Interviewer: The target is a DUF2190 family protein: MKNSIQRGHSLAIIAAAAVESGQLVVAGRMVGVAGADADAGDRVEIHLEGVYELTKTPTQAWSVGALVYAVPATGVLTTAASGNVLVGVAVEATVNPSATGIVRLNGSFSPAAA

The starting antibody Fv, numbered sequentially along each chain, is: VH: QVQLQESGPGLVKPSETLSLTCTVSGFSISMDDWHWVRQAPGKGLEWLGVIYTFGGTHYNTPFTSRLTISVDTSKNQFSLKLSSVTAADTAVYYCAREYELGLGHWGQGTLVTVSS VL: EIVLTQSPDFQSVTPKEKVTITCRASQSVKGFFHWYQQKPDQSPKLLIKHATILDSGIPSRFSGSGSGTDFTLTINSLEAEDAATYYCQQLSDSPLTFGQGTKLEIK

Predicted starting complex, target first:
Amino acid sequence: MKNSIQRGHSLAIIAAAAVESGQLVVAGRMVGVAGADADAGDRVEIHLEGVYELTKTPTQAWSVGALVYAVPATGVLTTAASGNVLVGVAVEATVNPSATGIVRLNGSFSPAAA
Amino acid sequence: QVQLQESGPGLVKPSETLSLTCTVSGFSISMDDWHWVRQAPGKGLEWLGVIYTFGGTHYNTPFTSRLTISVDTSKNQFSLKLSSVTAADTAVYYCAREYELGLGHWGQGTLVTVSS
Amino acid sequence: EIVLTQSPDFQSVTPKEKVTITCRASQSVKGFFHWYQQKPDQSPKLLIKHATILDSGIPSRFSGSGSGTDFTLTINSLEAEDAATYYCQQLSDSPLTFGQGTKLEIK
Repeated sequence: MKNSIQRGHSLAIIAAAAVESGQLVVAGRMVGVAGADADAGDRVEIHLEGVYELTKTPTQAWSVGALVYAVPATGVLTTAASGNVLVGVAVEATVNPSATGIVRLNGSFSPAAA
Repeated sequence: QVQLQESGPGLVKPSETLSLTCTVSGFSISMDDWHWVRQAPGKGLEWLGVIYTFGGTHYNTPFTSRLTISVDTSKNQFSLKLSSVTAADTAVYYCAREYELGLGHWGQGTLVTVSS
Repeated sequence: EIVLTQSPDFQSVTPKEKVTITCRASQSVKGFFHWYQQKPDQSPKLLIKHATILDSGIPSRFSGSGSGTDFTLTINSLEAEDAATYYCQQLSDSPLTFGQGTKLEIK
């Protein structure tokens, strides 16, 4: 197709702050996992789809299929919606406490917060 | 604007059950995690427990046998029941809304005195 | 359970001074850490979230720093209305815990 630029599974953005490879990045309504380390102001590729082990709020147990949100300032995952950005769904249950959860990214952008 | 208000008896007899309700207005209770915190007179803050958006609960260790937190979504309320109370349970009880992982909205608090 | 130890327990302060309160965790809390302000006869108020981020409506004279086990709350130019008790909180491990509090009073 003449108008195809790329598949869109990943996108380059300008990092607002330093990021590490594997870090969840919130860029406006886009959410993705950084593919490399980058300093603030540098370009970094974020992956908008896939299943990732990501940092969650430690004192929250998840069920399979729970909607998962990211805190915009930190990228930390939670099942609580308010003030947070929709990321995807939990694909495994977690216990309380637990440091990480397994999330399938929805590959889309987050709607406006309620 | 989100507002939380605790309600319930201000005086409870020893060995009875302390029962409080937090009424939430301005926001649907089903979307967030909701906490109970207490503060004995002149003392610091003590976290009691949480009820999650999916209905699960988690309680501070000393309270696991005595504490029940529940939600009534039709009334937009969540509740605390603490059984077998003693004078040590005399405190101001706060309900709080978790927002961006912090307790961002608090009720005004209600003093519950445990006395004969 | 993670114990949070604040220092000092109490401080008498003069307006316009810089004030520093510390909180030390018994183990790393990795930035799962907040500060609260409680004025006399009021509910606690979220002040600084995630160790360093001011909550909405909090004056810029407040700042937070630190990570891991050692955290600091700074009031850059104290105002009379800042007389309150300050609590740190961790949410890195269950149960959620608060520091014992630091009471600031105006001289």

All structures and binding effects here are computational predictions, with no experimental measurements behind them.

The first step puts asparagine in place of light Phe32, which rests against target Pro58 and Val76. What is your verdict?

Designer: Unfavourable; predicted binding drops sharply, and the variant has no reliably modelled position on the target. Proline and valine offer a nonpolar surface, which a small polar amide probably covers poorly compared with a phenyl ring.

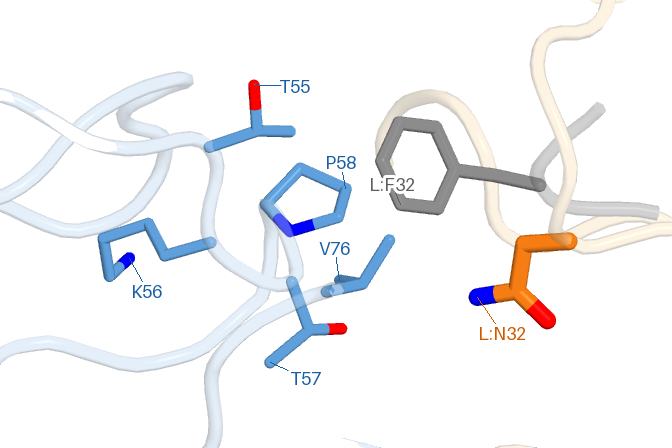
Asparagine in place of light Phe32, with the old side chain gray, the new one orange, and target residues including Pro58 and Val76 blue. Throughout, dashed lines are the polar contacts of just the one model drawn; only those that persist from model to model count as bonds in the text.

Interviewer: Take alanine in place of heavy Glu100, which lies against target Gly83. Is binding increased, decreased or unchanged?

Designer: Decreased, in the prediction. The modelled complex is too uncertain to show new contacts, but alanine may simply be too short to reach the surface that glutamate touches.

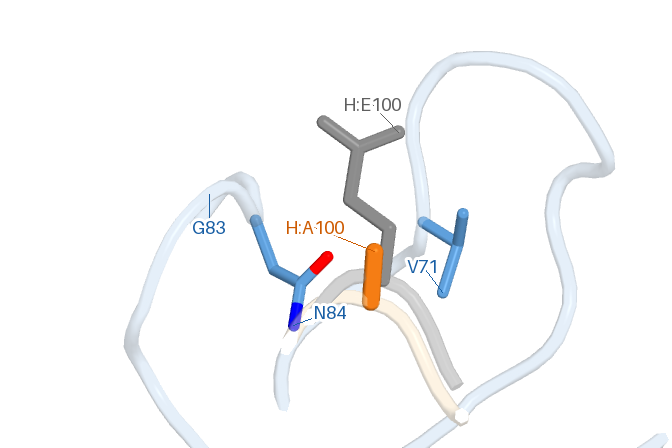
Alanine in place of heavy Glu100, with target Val71, Gly83 and Asn84.

Interviewer: Light Ser92, in CDR-L3, only grazes target Pro58 and Thr59. True or false: phenylalanine in its place favours binding.

Designer: False; predicted binding is about the same, so serine stays. The ring also just brushes those residues, though light His50 gains contact with target Val71. Extra hydrophobic bulk seems to offer little when it stays at the edge of the interface.

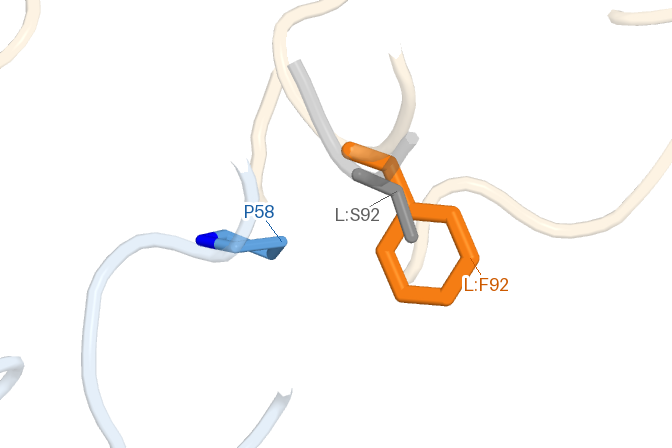
Phenylalanine in place of light Ser92, with target Pro58.

Interviewer: Return to the CDR-L1 ring against target Pro58 and Val76. Tell me plainly whether tryptophan in place of light Phe32 helps or harms.

Designer: It harms predicted binding badly, leaving no dependable binding arrangement. Being aromatic is apparently not enough. Since asparagine also does poorly, I infer that this spot needs a nonpolar side chain close to phenylalanine in size and shape.

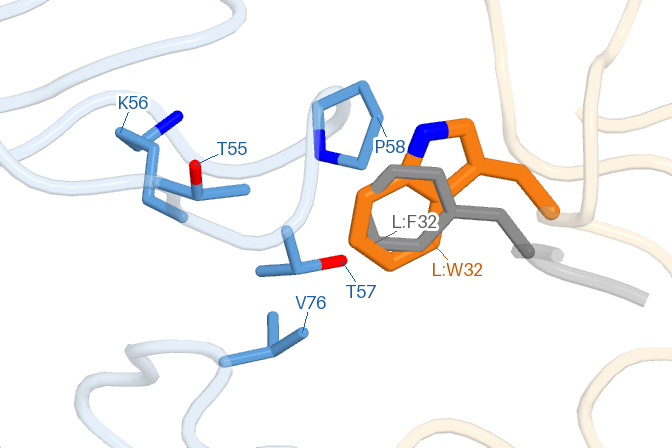
Tryptophan in place of light Phe32, with target Thr57, Pro58 and Val76.

Interviewer: Now pair phenylalanine in place of heavy Asp32 with leucine in place of heavy Phe54. The aspartate sits against target Ser82, hydrogen-bonding to its side chain and backbone, while Phe54 touches target Ala61. Will the binder engage more strongly?

Designer: No, it is predicted to engage far less strongly, and its placement is uncertain. A phenyl ring cannot replace aspartate's hydrogen bonds, which is a plausible cause, but this step does not separate the two edits.

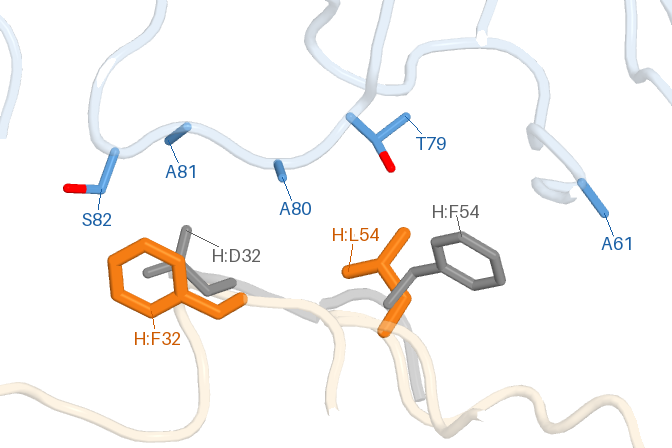
Phenylalanine in place of heavy Asp32 and leucine in place of heavy Phe54, with target Ala61 and Ser82.

Interviewer: What is your verdict on glutamine in place of heavy Glu100, the CDR-H3 residue against target Gly83?

Designer: Favourable; predicted binding rises greatly, and this becomes the parent sequence. Glutamine leans on target Val71 and hydrogen-bonds to the Gly83 backbone, although heavy Asp32 loses its bond to the backbone of target Ser82. The amide keeps the reach that alanine lacks, can donate a hydrogen bond, and probably sits more comfortably beside valine than a charged group does.

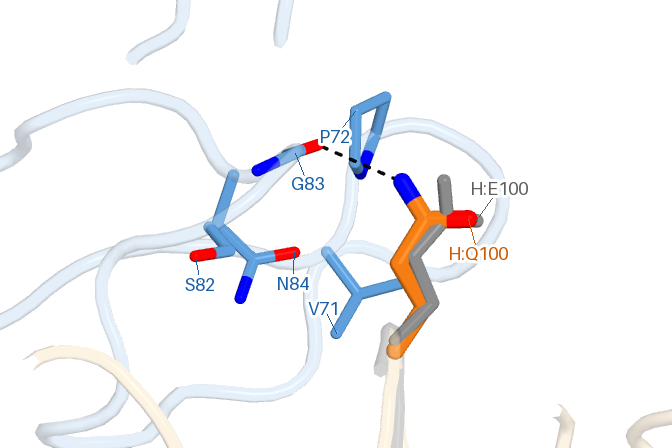
Glutamine in place of heavy Glu100, with target Val71 and Gly83.

Interviewer: Next come isoleucine in place of heavy Met31 and phenylalanine in place of heavy Leu101. Met31 bonds backbone to backbone with target Ala81, and Leu101 nestles among target Thr57, Val71 and Val76. How do you classify the effect?

Designer: Predicted binding is greatly decreased against the parent sequence. Both positions keep their contacts, while Ile31 adds packing against target Ala81 and Phe101 reaches target Thr78. Elsewhere, heavy Asp32 and His58 gain hydrogen bonds, and heavy Thr53 loses touch with target Ala80. These contacts do not explain the drop.

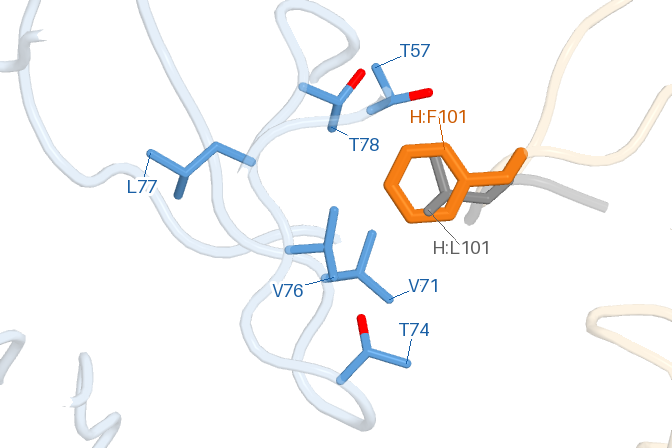
Phenylalanine in place of heavy Leu101, with target Thr57, Val71, Val76 and Thr78.

Interviewer: Light Asp93 makes only glancing contact with target Thr59 and Pro97. True or false: proline in its place favours binding.

Designer: False; it is predicted to disfavour binding heavily, and no trustworthy complex emerges. With so little direct contact to lose, the cause may be loop shape. Proline restricts the backbone and removes its amide hydrogen, which could distort CDR-L3.

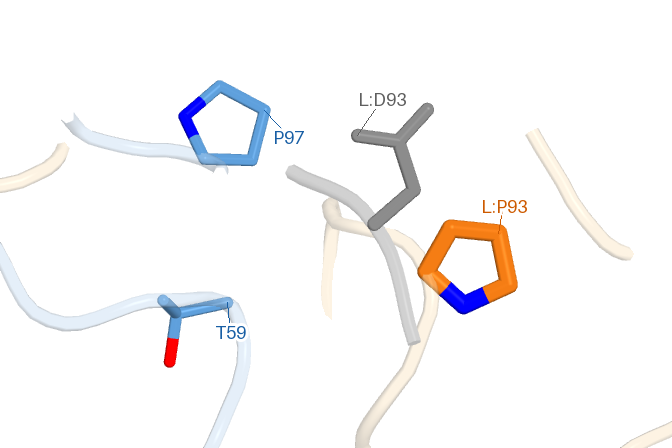
Proline in place of light Asp93, with target Thr59 and Pro97.

Interviewer: Consider glutamine in place of both heavy Tyr99 and light Leu96. The tyrosine lies over target Ser82 and Gly83, and the leucine meets target Thr59. Does that help or harm?

Designer: It harms computed binding severely. Light Gln96 keeps the Thr59 contact and adds a hydrogen bond there, but heavy Gln99 hardly reaches Ser82. Among other shifts, heavy Asp32 bonds to that serine's backbone instead of its side chain. I suspect the loss of tyrosine's flat cover over this target loop, though either edit could contribute.

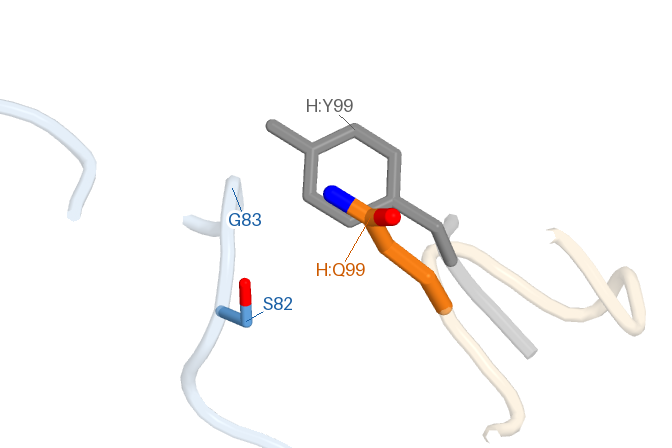
Glutamine in place of heavy Tyr99, with target Ser82 and Gly83.

Interviewer: What about lysine in place of heavy Met31, whose backbone bonds to target Ala81, with threonine in place of heavy Tyr99, over target Ser82 and Gly83? Will that engage more strongly?

Designer: No, much less strongly, by the prediction. Lys31 preserves the backbone bond, but Thr99 makes no lasting contact with the target. New contacts between heavy His58 and target Asn96 do not make up the difference. Threonine is probably too short to stand in for the ring, although it is not tested alone.

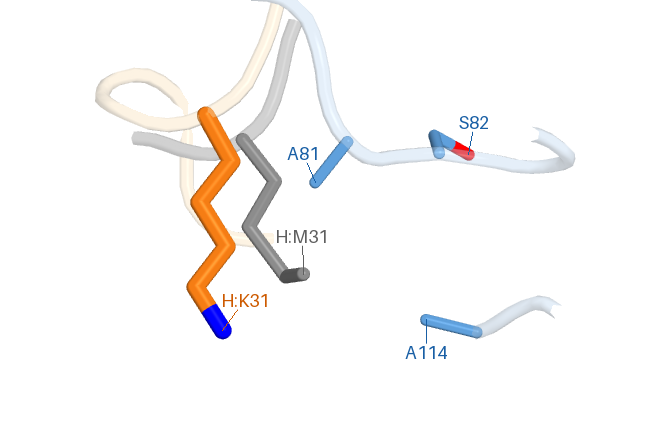
Lysine in place of heavy Met31, with target Ala81, Ser82 and Ala114.

Interviewer: This step puts tryptophan in place of heavy Tyr99 and serine in place of light Phe32. The first old ring covers target Ser82 and Gly83, the second target Pro58 and Val76. Your verdict?

Designer: Unfavourable; expected binding falls steeply, with no convincing fit to inspect. Serine is small and polar, so it may share asparagine's difficulty at light position 32. I cannot tell from this pair how tryptophan would fare by itself.

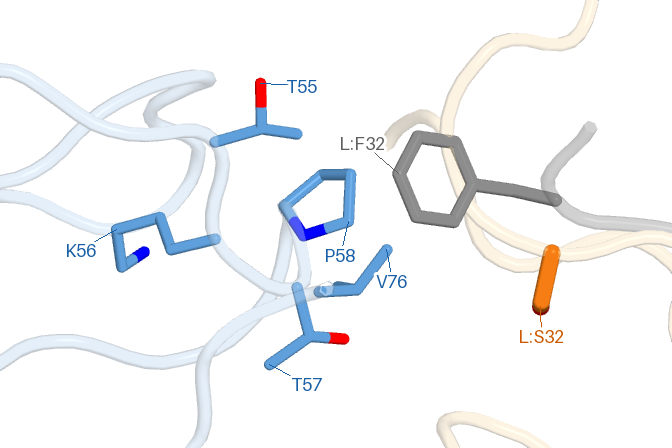
Serine in place of light Phe32, overlaid on the parent sequence's pose, with target Pro58 and Val76.

Interviewer: Heavy Asp33, in CDR-H1, hydrogen-bonds to target Gln60. With glutamate in its place, is binding increased, decreased or unchanged?

Designer: Decreased, as modelled. Glutamate keeps that bond, adds one to target Thr79 and touches target Ala80, which heavy Thr53 no longer contacts. Heavy Met31 and Asp32 gain contacts too, so the contacts alone do not account for the result. Perhaps the longer, more flexible acid costs more to hold in place.

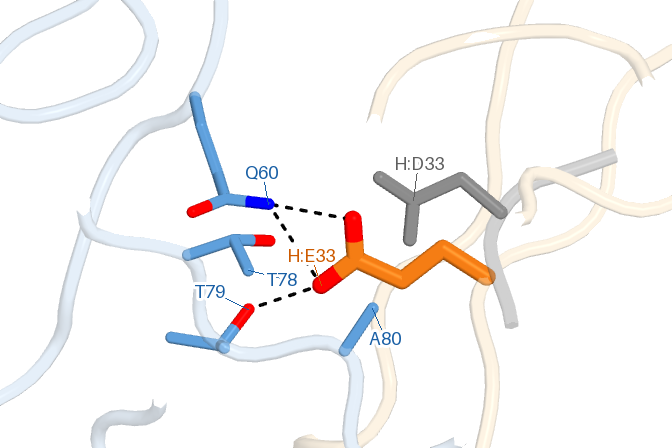
Glutamate in place of heavy Asp33, with target Gln60, Thr79 and Ala80.

Interviewer: Now combine lysine in place of heavy Met31, the backbone partner of target Ala81, with leucine in place of heavy Phe54, which rests on target Ala61. True or false: this favours binding over the parent sequence.

Designer: True; predicted binding improves, and both edits join heavy Gln100 in the parent sequence. Lys31 keeps the backbone bond, while Leu54 leaves Ala61 and only skims target Ser63, Ala66 and Thr79. That offers no clear reason for the gain, and neither edit can take sole credit. It does suggest that their earlier partners, heavy Thr99 and heavy Phe32, are behind the losses in those pairs.

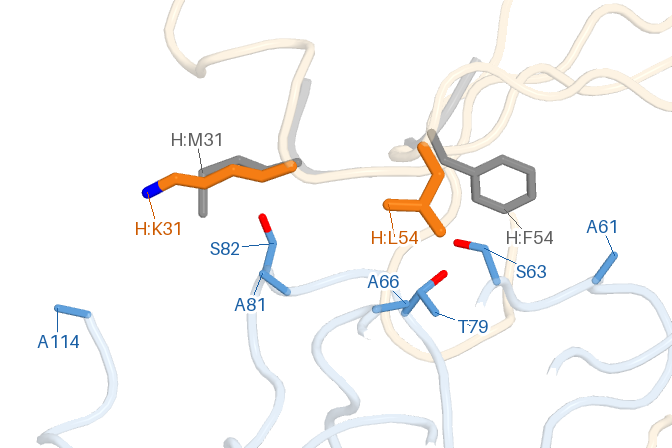
Lysine in place of heavy Met31 and leucine in place of heavy Phe54, with target Ala61, Ser63 and Ala81.

Interviewer: In CDR-H3, take arginine in place of heavy Tyr99 and isoleucine in place of heavy Leu101. The tyrosine covers target Ser82 and Gly83, and the leucine meets target Thr57, Val71 and Val76. Help or harm?

Designer: The pair does great harm to predicted binding, and the binder's position is unresolved. Arginine swaps a ring for a flexible, charged chain, while isoleucine branches closer to the backbone than leucine. Either could spoil the loop's fit.

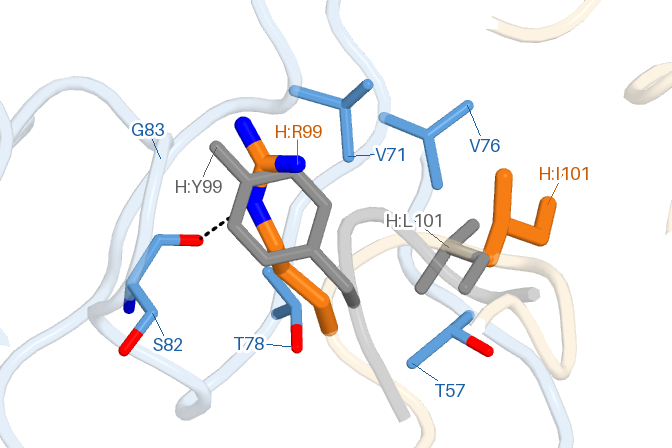
Arginine in place of heavy Tyr99 and isoleucine in place of heavy Leu101, with target Val71, Val76, Ser82 and Gly83.

Interviewer: Heavy Asp32 hydrogen-bonds to target Ser82. Will leucine in its place let the binder engage more strongly?

Designer: No, the expected binding is far weaker. Leucine presses against Ser82 but cannot hydrogen-bond through its side chain, and heavy Tyr99 loses its contact with that serine. Added packing at target Thr59, Asn96 and Pro97 does not compensate. The serine seems to need a polar partner here, which also fits the earlier result with phenylalanine.

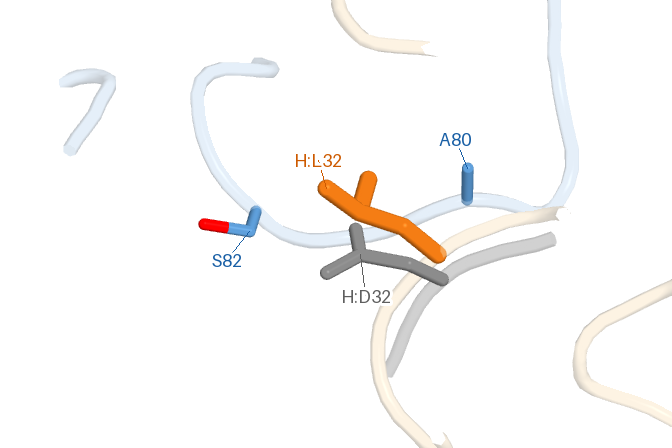
Leucine in place of heavy Asp32, with target Ala80 and Ser82.

Interviewer: Take glutamate in place of heavy Phe27, which leans on target Ser82, and aspartate in place of heavy Leu54, which skims target Ser63, Ala66 and Thr79. What is your verdict?

Designer: Favourable; predicted binding goes up, and both edits enter the parent sequence. Glu27 hydrogen-bonds to Ser82, Asp54 only brushes Ser63, and heavy Thr53 loses contact with target Ala80. A carboxylate may suit the serine hydroxyl better than a ring does, and aspartate may suit a position with little to bury. Their contributions are not separated.

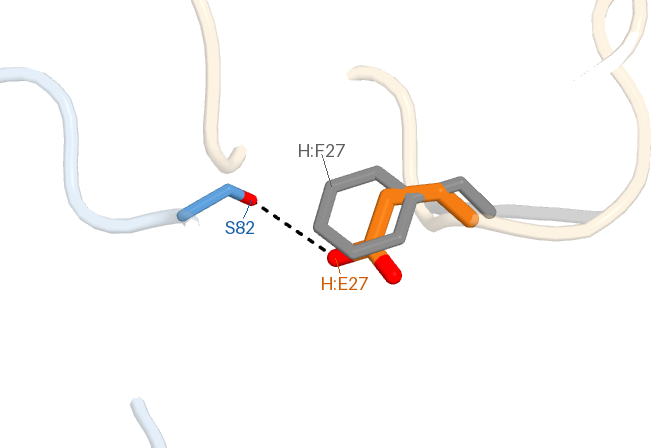
Glutamate in place of heavy Phe27, with target Ser82.

Interviewer: Which design ranks best overall?

Designer: The one carrying heavy Glu27, Lys31, Asp54 and Gln100, with the light chain unchanged. Its predicted binding is far better than that of the starting design, and its interface is modelled with confidence.

Its sequence is: VH: QVQLQESGPGLVKPSETLSLTCTVSGESISKDDWHWVRQAPGKGLEWLGVIYTDGGTHYNTPFTSRLTISVDTSKNQFSLKLSSVTAADTAVYYCAREYQLGLGHWGQGTLVTVSS VL: EIVLTQSPDFQSVTPKEKVTITCRASQSVKGFFHWYQQKPDQSPKLLIKHATILDSGIPSRFSGSGSGTDFTLTINSLEAEDAATYYCQQLSDSPLTFGQGTKLEIK

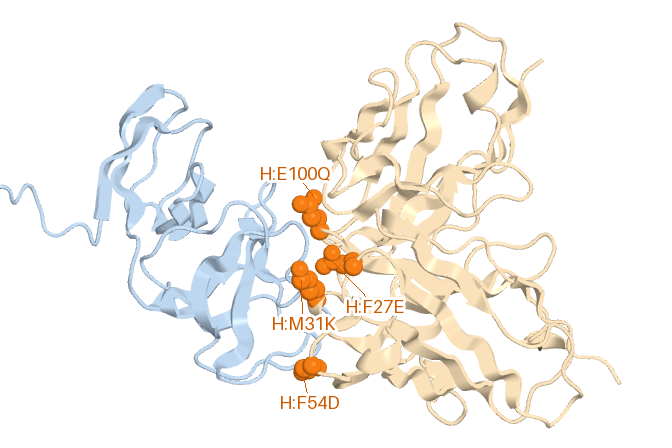
The whole final complex, with the target pale blue, the binder pale orange, and side chains that differ from the start as orange spheres.

Interviewer: So what does this target want from a binder?

Designer: The predictions favour polar partners around target Ser82, supplied by heavy Glu27, Asp32 and Arg97, with heavy Tyr99 lying across that serine and Gly83. The clearest single gain is a neutral amide at heavy position 100, long enough to reach target Val71 and the Gly83 backbone.

They also favour closely fitted nonpolar side chains nearby: heavy Leu101 against target Thr57, Val71 and Val76, and light Phe32 against target Pro58 and Val76. At target Gln60, the short heavy Asp33 is preferred to glutamate. Heavy Tyr52 bonds to target Thr59 and Asn96, though no edit tests it, and light His50 and Leu96 rest on target Thr74 and Thr59 respectively. There appears to be more freedom at heavy position 31, which binds through its backbone, and at the peripheral heavy 54 and light 92.

The predictions argue against a hydrophobic residue at heavy 32, alanine at heavy 100, a small polar residue or larger ring at light 32, and proline at light 93. Every variant replacing heavy Tyr99 or Leu101 also ranks far lower, so both are best kept, although that evidence comes only from paired edits.